# Substitutions in an antibody Fv against 8-oxo-dGTP diphosphatase

The target was 8-oxo-dGTP diphosphatase from Thermodesulfobacteriota: MRPTDWVPVVAAVVRRGDGRVLLAQRPSGAHAGLWEFPGGKVEPGETPEQALARELWEELGIGVEVGEVLATVEHRYPHIAIRMTAYACRLVEGEPRGLHGQAVAWASPVEMSRYPMPEADVPIARLVAAGAPSPP

The starting Fv, numbered sequentially along each chain: VH: EVKLQESGGGLVQPGGSLKLSCATSGFTISKYVMYWVRQTPEKRLEWVAYIRPLYNLKYYPDTVKGRFTISRDNAKNTLYLQMSRLKSEDTAMYYCARFDRETSSLYWGQGTTVTVSS VL: DIVLTQSPSSLSASLGDTITITCHASQNIESYLSWYQQKPGNIPKLLIYKASNLHTGVPSRFSGSGSGTGFTLTISSLQPEDIATYYCQQDYSPNITFGGGTKLEIK

Co-folded model of the target and the binder:
Amino acid sequence: MRPTDWVPVVAAVVRRGDGRVLLAQRPSGAHAGLWEFPGGKVEPGETPEQALARELWEELGIGVEVGEVLATVEHRYPHIAIRMTAYACRLVEGEPRGLHGQAVAWASPVEMSRYPMPEADVPIARLVAAGAPSPP
Amino acid sequence: EVKLQESGGGLVQPGGSLKLSCATSGFTISKYVMYWVRQTPEKRLEWVAYIRPLYNLKYYPDTVKGRFTISRDNAKNTLYLQMSRLKSEDTAMYYCARFDRETSSLYWGQGTTVTVSS
Amino acid sequence: DIVLTQSPSSLSASLGDTITITCHASQNIESYLSWYQQKPGNIPKLLIYKASNLHTGVPSRFSGSGSGTGFTLTISSLQPEDIATYYCQQDYSPNITFGGGTKLEIK
Repeated sequence: MRPTDWVPVVAAVVRRGDGRVLLAQRPSGAHAGLWEFPGGKVEPGETPEQALARELWEELGIGVEVGEVLATVEHRYPHIAIRMTAYACRLVEGEPRGLHGQAVAWASPVEMSRYPMPEADVPIARLVAAGAPSPP
Repeated sequence: EVKLQESGGGLVQPGGSLKLSCATSGFTISKYVMYWVRQTPEKRLEWVAYIRPLYNLKYYPDTVKGRFTISRDNAKNTLYLQMSRLKSEDTAMYYCARFDRETSSLYWGQGTTVTVSS
Repeated sequence: DIVLTQSPSSLSASLGDTITITCHASQNIESYLSWYQQKPGNIPKLLIYKASNLHTGVPSRFSGSGSGTGFTLTISSLQPEDIATYYCQQDYSPNITFGGGTKLEIK
């Protein structure tokens, strides 16, 4: 597997004050019905942070402040090979709404195993479940 | 007290350019989604641009995309709309507006008139 | 884009009447709808936000209701100062849209 054929993808771990994390369910396509950390592809001329802020705004109507990298996952699906970088994000504006038909959920770390996810998202979900930050 | 005051409107020929300004006070412009909204002579209201608080993200409807550019100067607390290749259908009253998250609504400026006529 | 269809486009009513104005959204917008009043020569003024909440300083004879796709503005005990055009606006999407307006005249 060659590094130059990876598509850069960004994903957001948006944590609410009660420790729940935002998931969105695909309404159609290759991963229809699966729950994922919201995000998307990095477009030409964007930083990863710009891409993530754009994707969450356009898909869910929320503004986020993009923080530290939590993980990088490389995965090869039949239709695409991705390098997904997951970022800690803080919700700074709006409430999530599926503007492209997505269902949305705030899932607790212990509930993560109940959400069927794409294979690339599973390692991120495990990190969230294992390493949830202390509440303030 | 929150204030928004637009300026820079006027009469311009088709194909011409104008730059609108919106001087604001009483809030920090960089913390809000800011809009330009126009009201046509037929009294229809439509957004023509908005800019988000972070990451310099700017959005436009297809009717003006590529012709209008929203920007802001955070040090001057001022919002701008650069309009190019103006058409007669761009004739309108142009408002700047702050999006108020608490009420899910707009706080409107005073407006500036743009007339595009030969 | 989310299309808002406002009815009627104009109406004429007597002082003291109760009138209703409707706004229909082309998709479910939950309660992300506001109502504005624009008097001749003035800027739009917020009346109702989040479908049913009365904005500060707005008389209680104004009320809003609805959710999903159907919304209503009700004005009771019409006063002379209610001569205006009324607009609905959605912010369910940041690509905000407005209804076509309802021009109210008082006989």

Every structure and binding outcome here was predicted, and none was measured.

## 1. VH Pro53His + VH Tyr55Trp + VH Tyr59Gln + VL Tyr32Glu

The predicted binding outlook for this mutant was strongly negative relative to its parent, the starting Fv. In the parent, VH Tyr55 lay against target Ala53 and Val66 and hydrogen-bonded to the latter's backbone. VH Tyr59 covered target Trp57 and Glu58, VL Tyr32 met target Arg97, and VH Pro53 grazed target Glu93. The mutant could not be placed reliably, so no single substitution could be blamed.

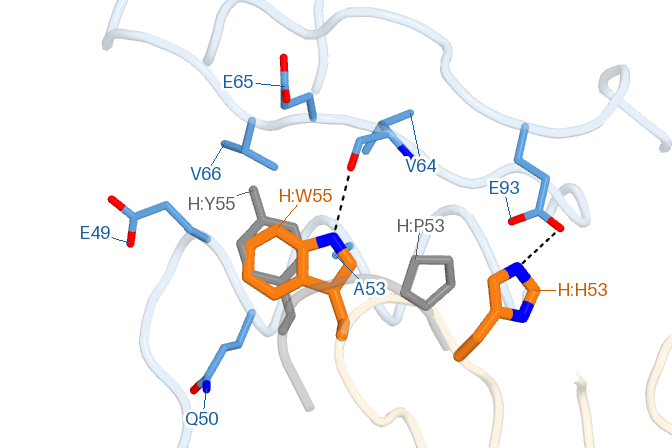
VH Tyr55Trp and VH Pro53His near target Ala53, Val66 and Glu93, with old side chains gray, new ones orange and target residues blue. Here and below, any dashes link polar atoms that lie close in one sampled model; the text counts only contacts that most of the models share.

## 2. VH Tyr50Thr + VH Pro53Val + VH Leu57Lys + VL Tyr32His

This set was modelled as a large regression from the parent. VH Tyr50 had both pressed against and hydrogen-bonded to target Trp57, while VH Leu57 had rested on target Ala53 and Arg54. Threonine may have been too short, and lysine unwelcome beside an arginine, but there was no dependable mutant complex in which to check either idea.

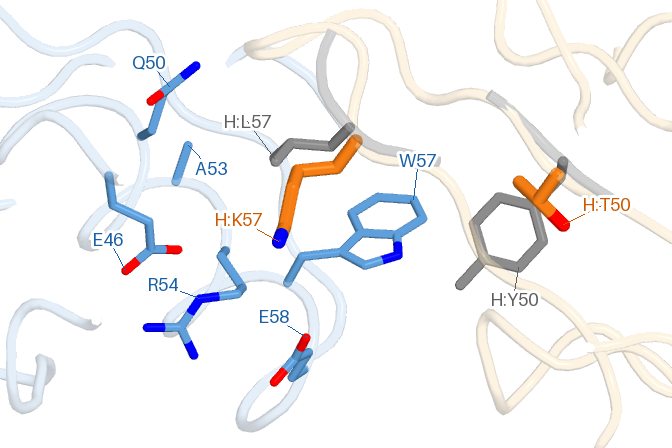
VH Leu57Lys and VH Tyr50Thr, overlaid on the parent's pose, near target Ala53, Arg54 and Trp57.

## 3. VH Glu102Arg

In computed standing, VH Glu102Arg roughly matched the parent and was not kept. Neither side chain made lasting contact with the target, which probably explained why reversing this CDR-H3 charge mattered so little.

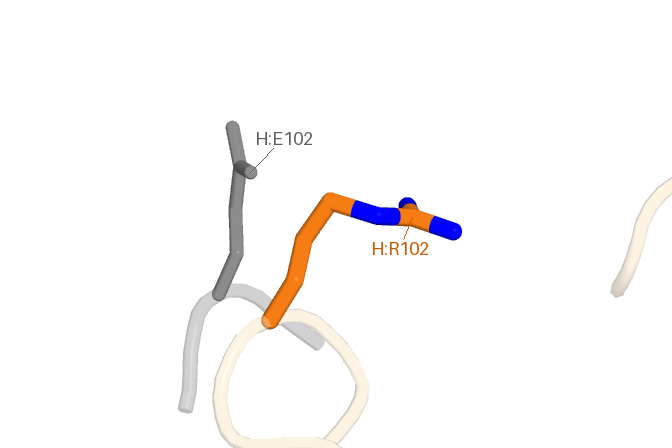
VH Glu102Arg, with no target residue near enough to draw.

## 4. VH Val33Ser + VH Arg52Leu + VH Leu54Arg + VL Tyr92Ser

These substitutions were predicted to render the Fv a far less potent binder. In the parent, VH Val33 and VH Arg52 both touched target Trp57, VL Tyr92 lay along target Arg97 and Leu99, and VH Leu54 brushed target Glu65. Shrinking several of these side chains plausibly removed packing surface, although the mutant's position was too uncertain to show it.

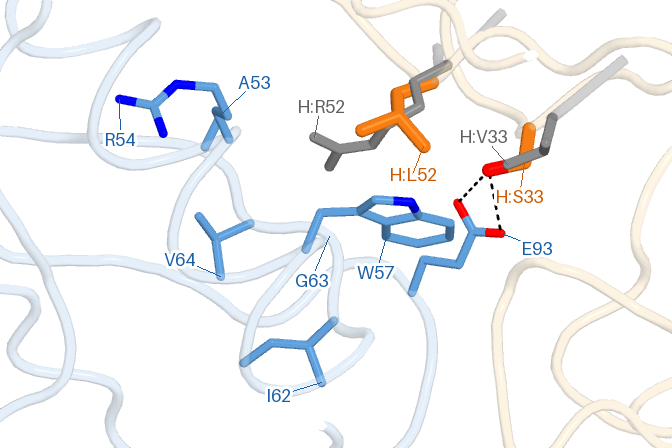
VH Arg52Leu and VH Val33Ser near target Ala53, Trp57 and Glu93.

## 5. VH Tyr55Glu

Next came VH Tyr55Glu, which worsened predicted binding sharply. Tyrosine had supplied a ring against target Ala53 and Val66, plus a hydrogen bond to the target backbone. With glutamate, no convincing complex emerged. This lone substitution suggested that the site depended on tyrosine's particular shape and bonding.

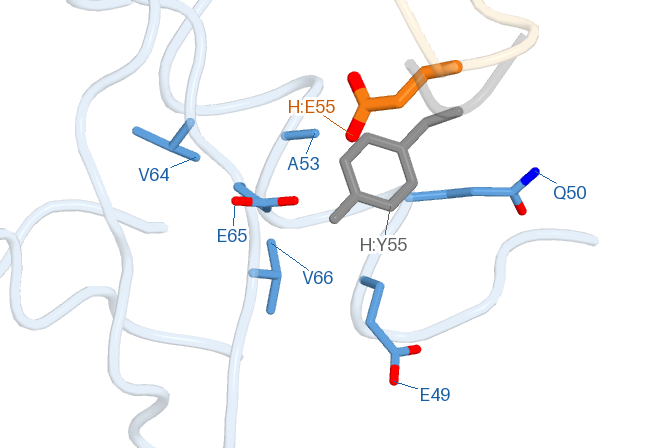
VH Tyr55Glu, overlaid on the parent's pose, near target Glu49, Ala53 and Val66.

## 6. VH Arg52Asp

The computed outlook for VH Arg52Asp was also strongly negative. Arginine had leaned on target Trp57 and hydrogen-bonded to the backbone of target Ala53. Aspartate, much shorter and oppositely charged, presumably could not fill that role, and the mutant had no reliable placement.

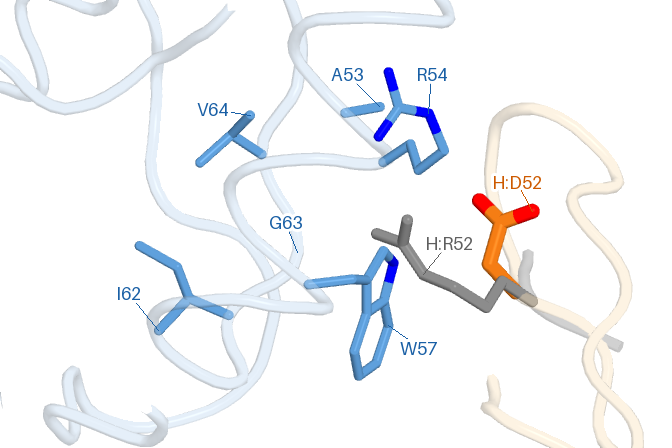
VH Arg52Asp near target Ala53, Arg54 and Trp57.

## 7. VH Arg52Lys + VH Tyr55Val + VH Leu57Pro + VL Tyr92Leu

This mutant was a steep predicted regression from the parent. Lysine kept the charge of VH Arg52 but lacked its flat guanidinium group. Valine and leucine removed the rings facing target Val66 and Arg97, respectively, and proline may have distorted CDR-H2. Without a trustworthy complex, these effects remained speculative.

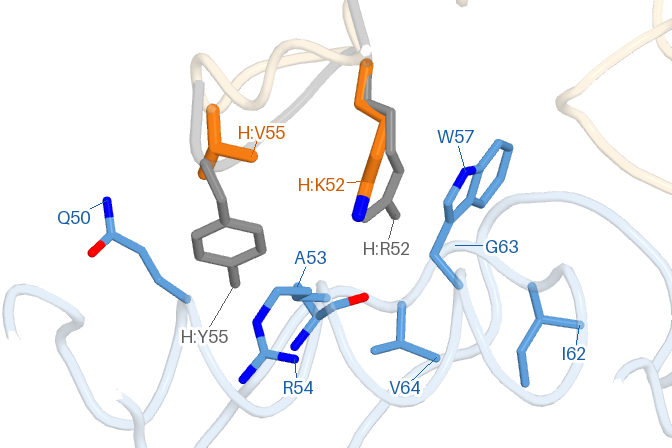
VH Arg52Lys and VH Tyr55Val, overlaid on the parent's pose, near target Gln50, Ala53 and Trp57.

## 8. VH Arg52Trp + VH Tyr59Arg + VH Phe99Glu + VL Tyr92Asp

In the predictions, this set greatly underperformed the parent, still the starting Fv. It replaced VH Arg52 and VH Tyr59 at target Trp57, and VL Tyr92 at target Arg97 and Leu99. VH Phe99 had no stable target contact, though a charge there might have disturbed the Fv itself. The binding mode was left unresolved, as was each substitution's share of the loss.

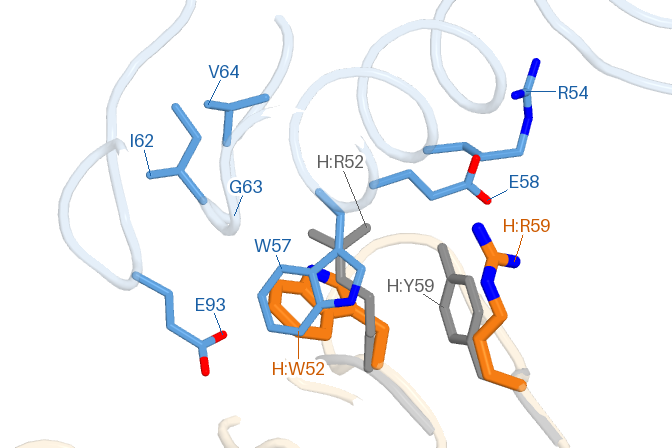
VH Arg52Trp and VH Tyr59Arg, overlaid on the parent's pose, near target Trp57, Glu58 and Glu93.

## 9. VH Arg101Asn + VH Ser104Asp + VL Glu30Arg + VL Pro94Gln

Together these rendered the Fv more potent in predicted binding, and the mutant became the parent. Local changes were modest. VH Asn101 only brushed target Glu93, where arginine had packed, and VH Asp104, like serine, made no lasting contact. VL Arg30 grazed target Pro96 as well as Arg97, and VL Gln94 took over proline's contact with target Trp57.

Elsewhere, VH Arg52 lost its hydrogen bond to target Ala53 but gained a salt bridge with target Glu93. New hydrogen bonds joined VH Tyr59 to target Glu58 and VL Tyr32 to target Arg97, while VH Val33 stopped packing against target Trp57. The added polar contacts may have driven the gain, but no individual substitution could be credited.

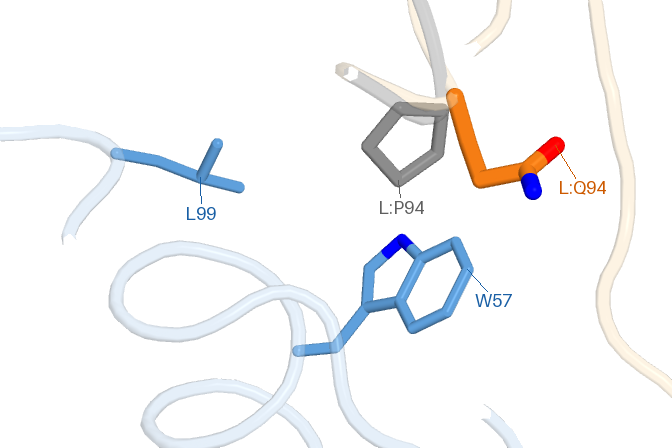
VL Pro94Gln near target Trp57 and Leu99.

## 10. VL Gln94Pro

Then came the reversion VL Gln94Pro, which left predicted binding about the same, so glutamine stayed. Both residues sat against target Trp57. Undoing one member of a group tests its contribution, and here glutamine appeared unnecessary for the preceding gain.

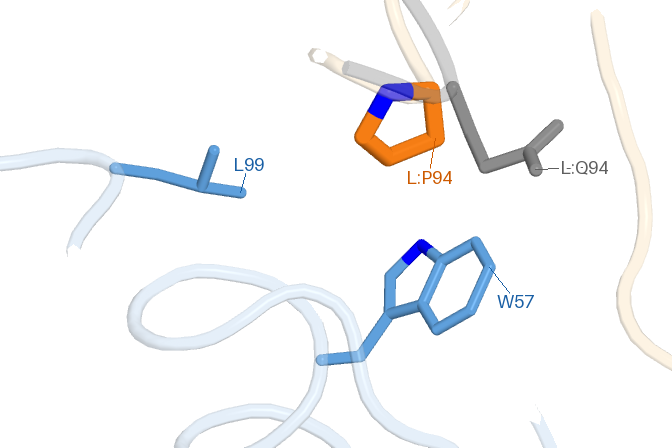
VL Gln94Pro near target Trp57 and Leu99.

## 11. VH Tyr55Trp

The modelled outlook for VH Tyr55Trp alone was strongly negative. Tryptophan still covered target Glu49, Gln50 and Ala53, but the hydrogen bond to the backbone of target Val66 vanished, as did that from the residue's own backbone to target Gln50. VH Leu57 also lost its packing against target Ala53, and VL Tyr32 its hydrogen bond to target Arg97. Aromatic character apparently did not suffice: like glutamate earlier, tryptophan lacked tyrosine's hydroxyl, and its bulk may have shifted the interface.

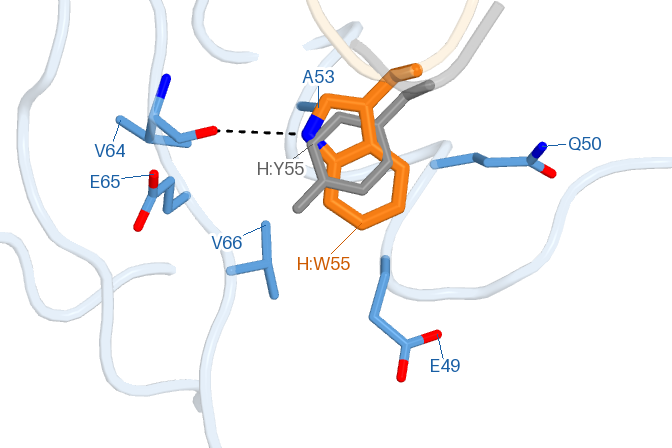
VH Tyr55Trp near target Glu49, Gln50, Ala53 and Val66.

## 12. VH Thr103Gly

VH Thr103Gly was a predicted improvement on the parent and was carried forward. Neither threonine nor glycine held a contact with the target, but VL Gln94 now also reached target Glu58. Glycine may have let CDR-H3 settle differently, though the contacts did not establish a cause.

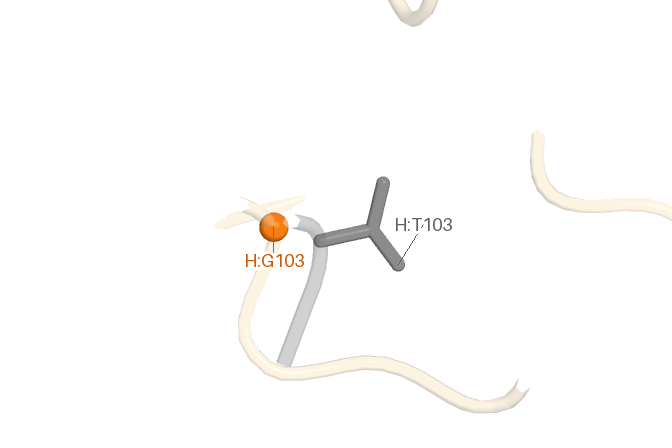
VH Thr103Gly, with no target residue near enough to draw.

## 13. VH Asn101Ser + VL Tyr32Arg + VL Tyr92Asn + VL Ser93Glu

This set underperformed the new parent in computed binding. In that parent, VH Asn101 rested against target Glu93, a contact serine did not sustain. VL Tyr32 had hydrogen-bonded to target Glu95 and Arg97, whereas arginine found no steady partner. VL Asn92 kept the backbone hydrogen bond to target Arg97 but lost the packing there and at target Leu99, and VL Glu93 merely skimmed those residues. VL Arg30 also came close to the likewise positive target Arg97. Lost aromatic contacts and charge repulsion were both plausible causes.

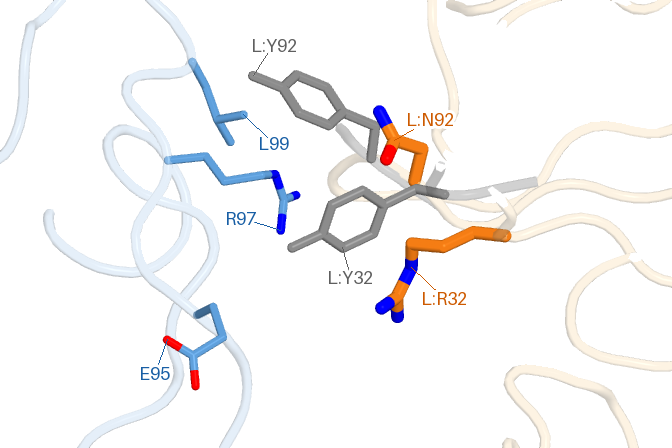
VL Tyr92Asn and VL Tyr32Arg near target Glu95, Arg97 and Leu99.

## 14. VH Leu54Arg + VH Asn101Asp + VL Tyr92Phe + VL Gln94Lys

These substitutions were expected to render the Fv less potent, and the parent was retained. VH Leu54 had lain against target Glu65, whereas arginine only grazed target Val92. VH Asp101 put a negative charge beside target Glu93. VL Phe92 and VL Lys94 preserved their predecessors' contacts, so the VH substitutions seemed the likelier cause, although neither was tested alone.

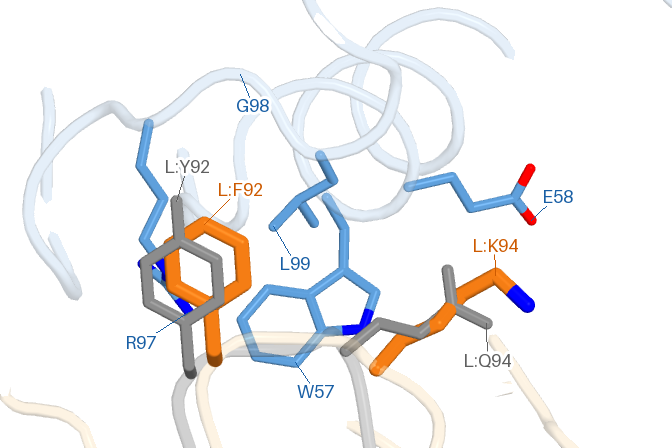
VL Tyr92Phe and VL Gln94Lys near target Trp57, Glu58, Arg97 and Leu99.

## What the predictions favored

The best design was mutant 12, carrying VH Arg101Asn + VH Thr103Gly + VH Ser104Asp + VL Glu30Arg + VL Pro94Gln. It was predicted to bind far better than the starting Fv, with a confidently modelled interface.

Its sequence: VH: EVKLQESGGGLVQPGGSLKLSCATSGFTISKYVMYWVRQTPEKRLEWVAYIRPLYNLKYYPDTVKGRFTISRDNAKNTLYLQMSRLKSEDTAMYYCARFDNEGDSLYWGQGTTVTVSS VL: DIVLTQSPSSLSASLGDTITITCHASQNIRSYLSWYQQKPGNIPKLLIYKASNLHTGVPSRFSGSGSGTGFTLTISSLQPEDIATYYCQQDYSQNITFGGGTKLEIK

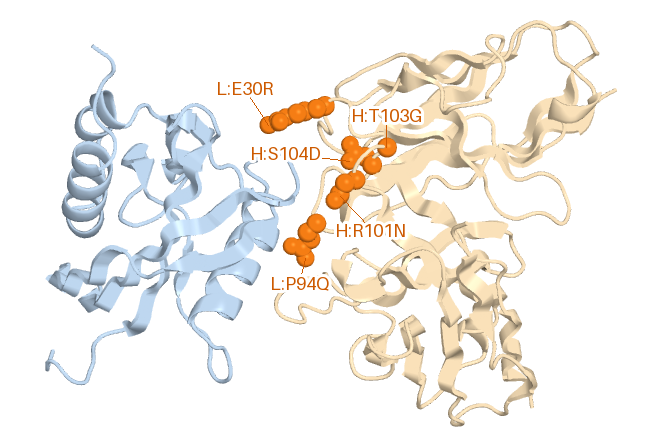
The whole final complex, with the target pale blue, the binder pale orange and side chains that differ from the start as orange spheres.

The predictions favored keeping a tyrosine-rich interface while adjusting its surroundings, including a glycine at VH 103. The clearest needs were VH Tyr55, which combined helix packing with a hydrogen bond to the backbone of target Val66, and VH Arg52, long and positive, which spanned target Trp57 and Glu93.

Evidence for the other contacts came from combined substitutions. It favored VH Tyr50 and VH Tyr59 around target Trp57, leucines at VH 54 and 57, and VL Tyr32 with an aromatic VL 92 at target Arg97. VL 94 accepted proline or glutamine. The predictions argued against glutamate or tryptophan at VH 55 and aspartate at VH 52 and, more tentatively, against removing the VL rings or placing like charges beside target Glu93 and Arg97.